# A nanobody against Legionella FlgN

The starting design is a nanobody (VHH) directed at the Legionella flagellar protein FlgN, possibly a single domain of it.

Target sequence: MAKNNTWYGLNLLPIYVEIVESQLEAAHAQLEKLQAAESQIEGIDPRTLMRLNKLYSSQKMDNWVFFDQCKQWRNSNPNTEQLRLIAYVEKNAAQLDLISRQILVLIESLQQKRRQEMADTGFDWLLKTFSGKSR

Starting nanobody: QVQLVESGGGLVQPGRSLRLSCAASGYSSSFWLMAWYRQAPGKQRELVASITVKGRTYYADSVKGRFTISRDNGKNTVYLQMNSLKPEDTAVYYCNVGVGNYWGQGTQVTVSS

Every structure and outcome here reflects a model's prediction of the interface, and none is a laboratory measurement. Residues are numbered sequentially along each chain, without an antibody numbering scheme.

The nanobody sits across a largely helical surface. Its CDR1 residues Trp32 and Leu33 cover target Ile19, while in CDR3, Val99 meets target Trp7, Tyr16 and Val65. CDR2 supplies polar contacts, including salt bridges from Lys54 and Arg56 to target Glu25 and Glu18, respectively. Framework Tyr37 rests on the target's N-terminal loop. Each variant is made from, and compared with, the best design so far, called the parent.

1. Once Trp32Met + Leu33Met is made, the binder is predicted to grip the target more loosely than the parent does. In the parent, these CDR1 residues together cover target Tyr8, Ile19, Gln23 and Phe66. The variant cannot be placed reliably, so its contacts are unknown. Flexible methionines may fill this patch less well than a broad ring and a branched chain.

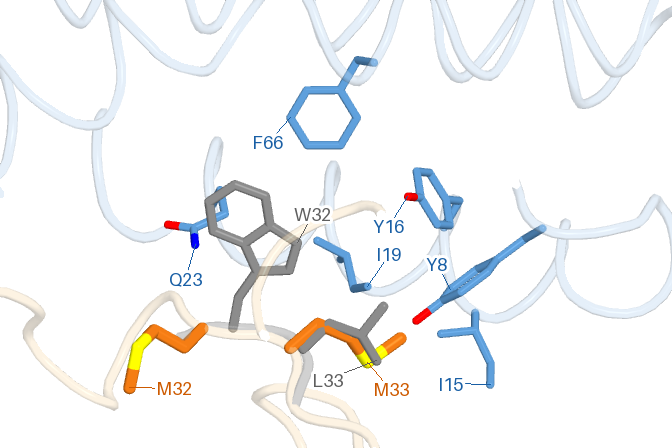
Trp32Met + Leu33Met, overlaid on the parent's pose near target Tyr8, Ile19, Gln23 and Phe66, with old side chains gray, new ones orange and target residues blue. These views use one predicted model apiece and draw its polar contacts as dashes; the description keeps to bonds found in a majority of the models.

2. Per the model, Thr52Ala + Arg56Trp probably lowers affinity. Both original CDR2 residues engage target Glu18, Thr52 by a hydrogen bond and Arg56 by a salt bridge. No dependable binding mode emerges for the variant. Removing the hydroxyl and the charge together plausibly leaves that carboxylate poorly partnered.

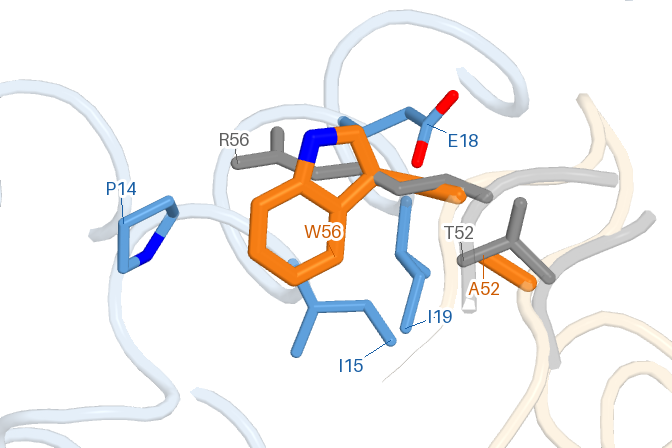
Thr52Ala + Arg56Trp beside target Pro14, Ile15, Glu18 and Ile19.

3. When Ser28Leu + Lys54Thr enters the binder, predicted affinity falls sharply. Ser28 in CDR1 has no steady contact, whereas Lys54 hydrogen-bonds to target Ser22 and pairs with Glu25. The variant's position is uncertain. Short, neutral threonine cannot form that salt bridge, a likely cost, although the leucine may contribute too.

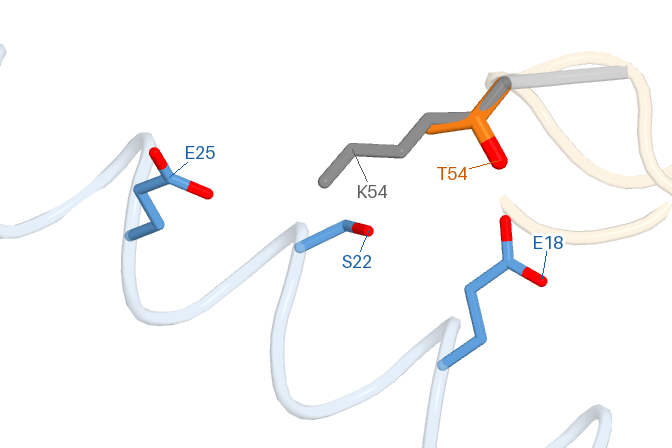
Lys54Thr, overlaid on the parent's pose near target Glu18, Ser22 and Glu25.

4. The binder with Leu33Ile + Thr52Gln is expected to underperform the parent. Leu33 and Thr52 both lie against target Ile19, and the model finds no convincing arrangement for their replacements. Isoleucine branches nearer the backbone and glutamine is longer than threonine, so either could upset a close fit.

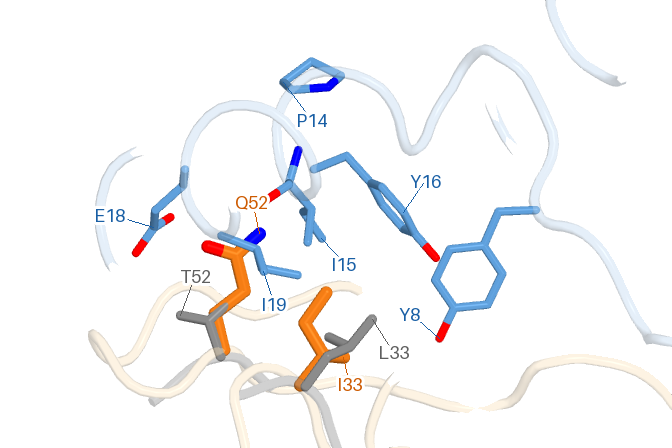
Leu33Ile + Thr52Gln, overlaid on the parent's pose near target Tyr8, Glu18 and Ile19.

5. The Ser29Ile variant's computed affinity is far lower than the parent's. Ser29, in CDR1, only grazes target Gln23, Leu55, Ser58 and Gln59, and the variant has no reliable placement. Such light contacts hardly explain so large a loss. A bulky side chain may crowd this mostly polar spot or reshape the loop.

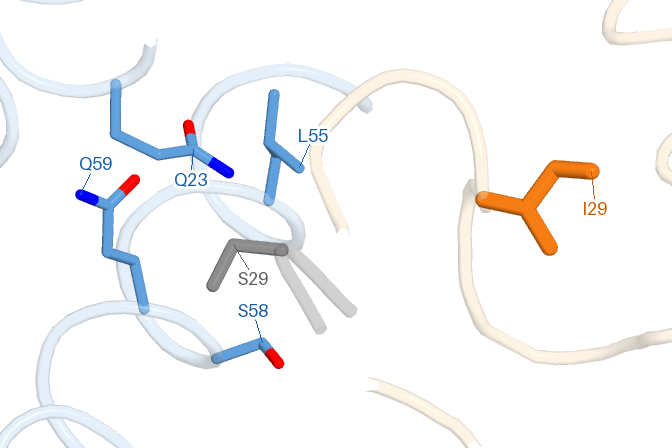
Ser29Ile, overlaid on the parent's pose near target Gln23, Leu55, Ser58 and Gln59.

6. Owing to Ser30Gly + Val99Phe, the modelled complex strengthens. Phe99 keeps valine's contacts with target Tyr16 and Val65 and exchanges Trp7 for Ile19. CDR1 position 30 stays peripheral, brushing target Leu55 instead of Asp62. Binder Trp32 gains contact with target Ser22, while binder Tyr102 loses its hydrogen bond to target Asp62. Fuller occupation of a hydrophobic patch is a reasonable explanation, but the edits are not tested separately. Both carry forward.

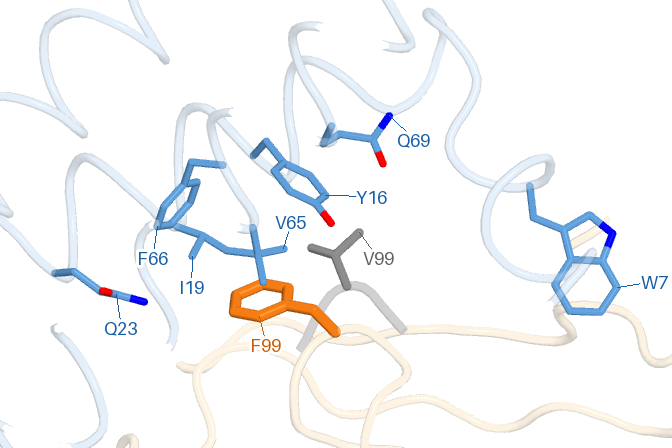
Val99Phe among target Trp7, Tyr16, Ile19, Val65 and Phe66.

7. With Gly98Pro made, the binder is predicted to hold the target more tightly than the parent does. The CDR3 glycine has no steady contact, and proline adds only glancing ones with target Tyr8, Tyr16 and Val65. Because proline restricts the backbone, the gain may come from steadying the loop beside Phe99. This variant becomes the parent.

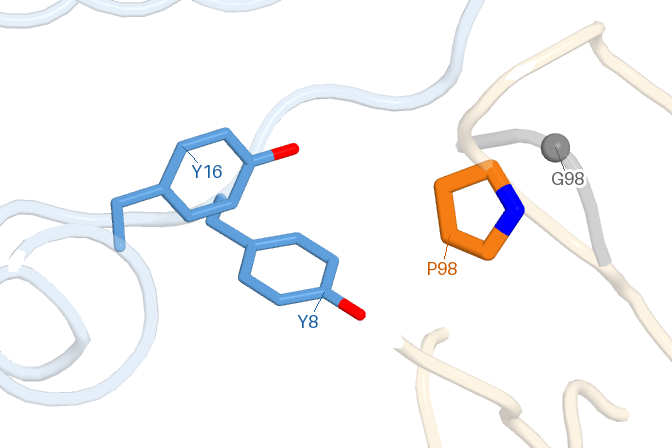
Gly98Pro next to target Tyr8 and Tyr16.

8. According to the model, Phe99Leu probably leaves affinity about unchanged. Leucine meets the same target residues that phenylalanine now does, Tyr16, Ile19, Val65 and Phe66, although binder Thr52 loses contact with target Ile15. The patch apparently accepts a sizeable hydrophobic group whether or not it is aromatic. The parent keeps Phe99.

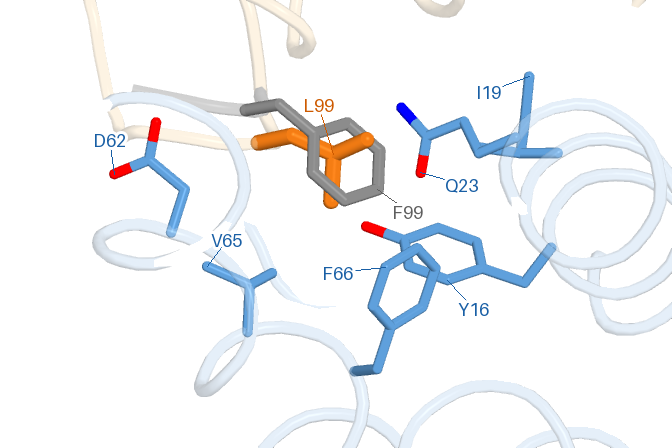
Phe99Leu among target Tyr16, Ile19, Val65 and Phe66.

9. When Ser28Asp + Ser29Lys is introduced, predicted affinity falls. Asp28 lightly touches target Leu55, as serine does, and also Ser58. Lys29 retains the contact with target Gln59, adds Ser58 and forms a salt bridge with Asp62. These added contacts do not explain the decline, though stripping water from two charged groups may cost more than the bridge returns.

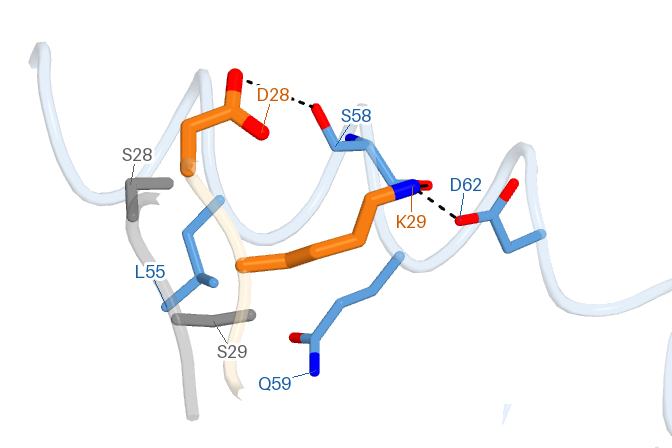
Ser28Asp + Ser29Lys beside target Leu55, Ser58, Gln59 and Asp62.

10. The binder with Ser29Phe + Phe99His is expected to fall far short of the parent. Ser29 rests against target Gln59 and Phe99 occupies the hydrophobic patch, but the variant cannot be positioned with confidence. Both edits are suspect: every larger residue tried at 29 accompanies a loss, and polar histidine seems ill suited to target Ile19, Val65 and Phe66.

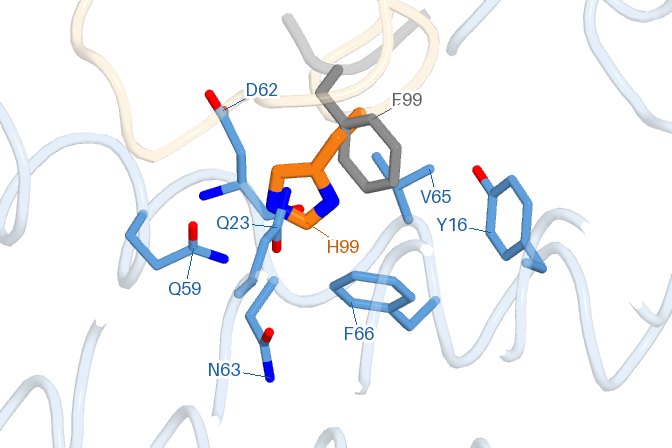
Phe99His near target Tyr16, Asp62, Val65 and Phe66.

11. Computed affinity for the Arg56Ile + Gly100Leu variant is much lower than the parent's. Arg56 now lies along target Pro14, Ile15 and Glu18, and the backbone of CDR3 Gly100 hydrogen-bonds to target Asp62. The model settles on no clear binding mode. Isoleucine offers the target's Glu18 no polar partner, and leucine may disturb a backbone shape that glycine permits.

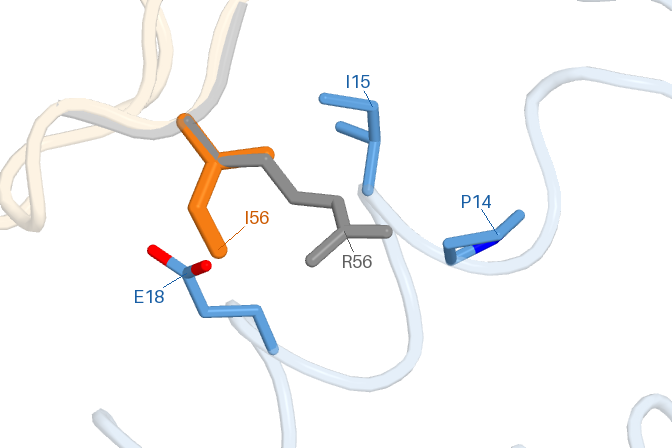
Arg56Ile, overlaid on the parent's pose near target Pro14, Ile15 and Glu18.

12. After Thr57Ser, the modelled complex stays about as stable as before. The CDR2 threonine only skims target Ile15, and serine makes no steady contact. The missing methyl group seems to matter little at this edge, and the parent is unchanged.

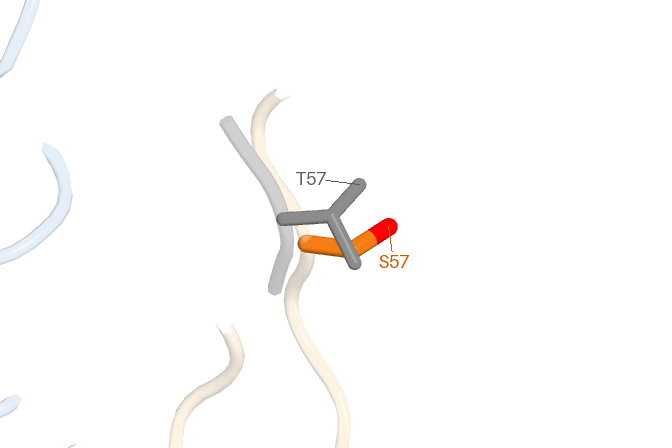
Thr57Ser, with no target residue close enough to be drawn.

13. Once Tyr27Arg + Phe99Trp is made, the predicted grip is far looser than the parent's. Tyr27 in CDR1 makes only marginal contact with target Ser58, while Phe99 is central to the interface. The variant's placement is unresolved. Tryptophan may be too large for a site that accepts leucine and phenylalanine, although losing the tyrosine could also unsettle CDR1.

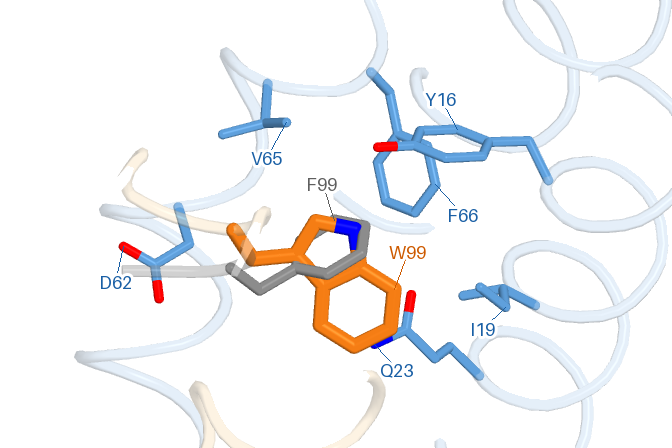
Phe99Trp near target Tyr16, Ile19, Val65 and Phe66.

14. Per the model, Arg56Glu probably lowers affinity greatly. Arginine lies against target Pro14, Ile15 and Glu18, and no trustworthy arrangement is found with glutamate. This lone edit would put a negative charge beside the target's Glu18, making repulsion the natural inference.

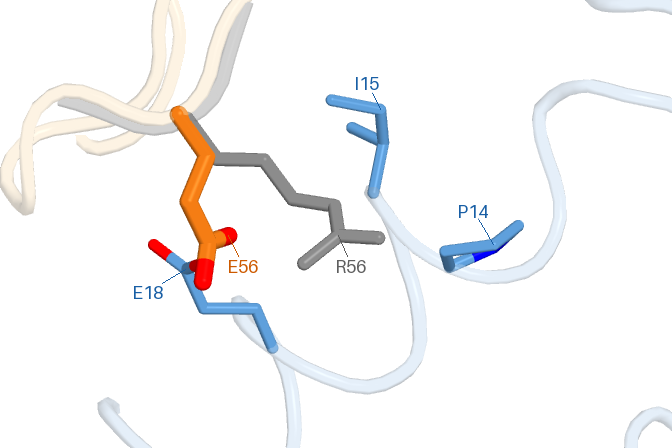
Arg56Glu, overlaid on the parent's pose near target Pro14, Ile15 and Glu18.

15. When Ser50Asn + Arg56Ser goes into the binder, predicted affinity rises. At CDR2 position 50, light contact with target Tyr8 and Ile15 gives way to a hydrogen bond with Tyr8. Ser56 gives up arginine's packing but hydrogen-bonds to target Glu18, and binder Asn101 gains contact with target Asn5. Position 56 thus appears to need no positive charge, at least with a hydrogen-bond donor there and Asn50 nearby. Neither edit can be credited alone, and both carry forward.

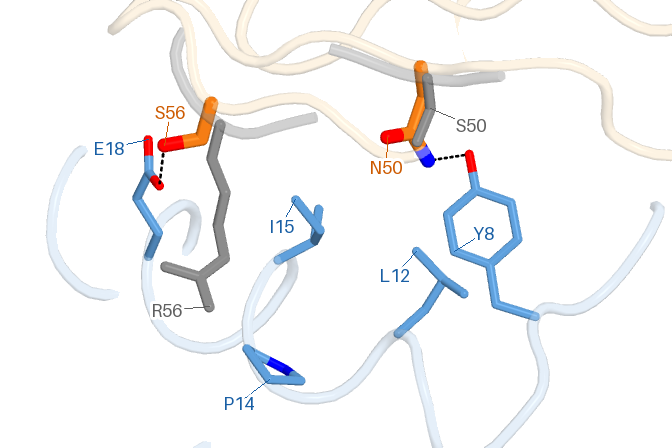
Ser50Asn + Arg56Ser beside target Tyr8, Pro14, Ile15 and Glu18.

16. The binder with Gly30Tyr is expected to bind less well than the parent. Glycine just grazes target Gln59, whereas tyrosine settles against Ser58, and binder Ser29 gains contact with target Leu55. However, binder Trp32 loses its packing and hydrogen bond with target Gln59, and binder Asn101 leaves target Asn5. The ring seems to win peripheral contact by displacing more useful interactions.

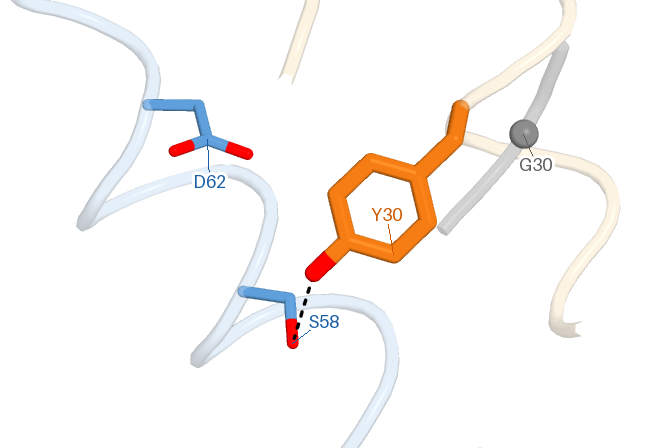
Gly30Tyr near target Ser58 and Asp62.

17. The Thr52Glu + Tyr58Leu variant's computed affinity is far below the parent's. Thr52 fits against target Ile15 and Ile19 while hydrogen-bonding to Glu18, and CDR2 Tyr58 covers target Leu12. The variant lacks a dependable binding mode. Glutamate would replace a hydrogen-bond donor with a like charge beside the target's Glu18, and the smaller leucine may add to the loss.

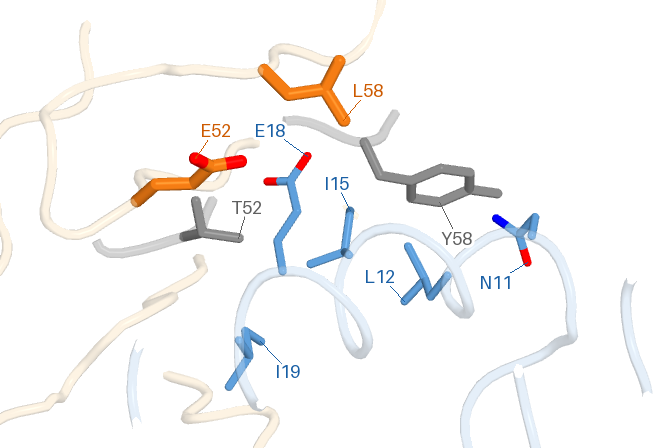
Thr52Glu + Tyr58Leu near target Leu12, Ile15, Glu18 and Ile19.

The best design overall is variant 15, which carries Ser30Gly + Ser50Asn + Arg56Ser + Gly98Pro + Val99Phe. It is predicted to bind far better than the starting design, and its interface is modelled with confidence.

Final nanobody: QVQLVESGGGLVQPGRSLRLSCAASGYSSGFWLMAWYRQAPGKQRELVANITVKGSTYYADSVKGRFTISRDNGKNTVYLQMNSLKPEDTAVYYCNVPFGNYWGQGTQVTVSS

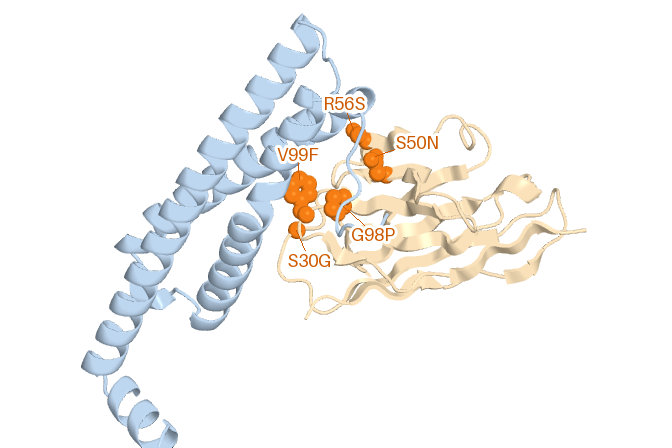
The whole final complex, with the target pale blue, the binder pale orange and side chains that differ from the start as orange spheres.

The predictions favor a binder with a hydrophobic centre and well-placed polar groups around it. Binder position 99 suits phenylalanine or leucine against target Tyr16, Ile19, Val65 and Phe66, with proline beside it at 98. Leu33 covers target Tyr8, Ile15 and Ile19, and Trp32 spans target Ser22, Gln23 and Gln59. In CDR2, the favored arrangement has small hydroxyl side chains at 52 and 56 for target Glu18, lysine at 54 for target Ser22 and Glu25, asparagine at 50 for target Tyr8, and tyrosine at 58 over target Leu12.

The predictions disfavor negative charge near target Glu18 and bulky side chains at binder positions 29 and 30. Histidine or tryptophan at 99 and leucine at 100 also look unpromising, though each is tried only alongside another edit. Added contacts at the rim, even a salt bridge, do not by themselves raise predicted affinity.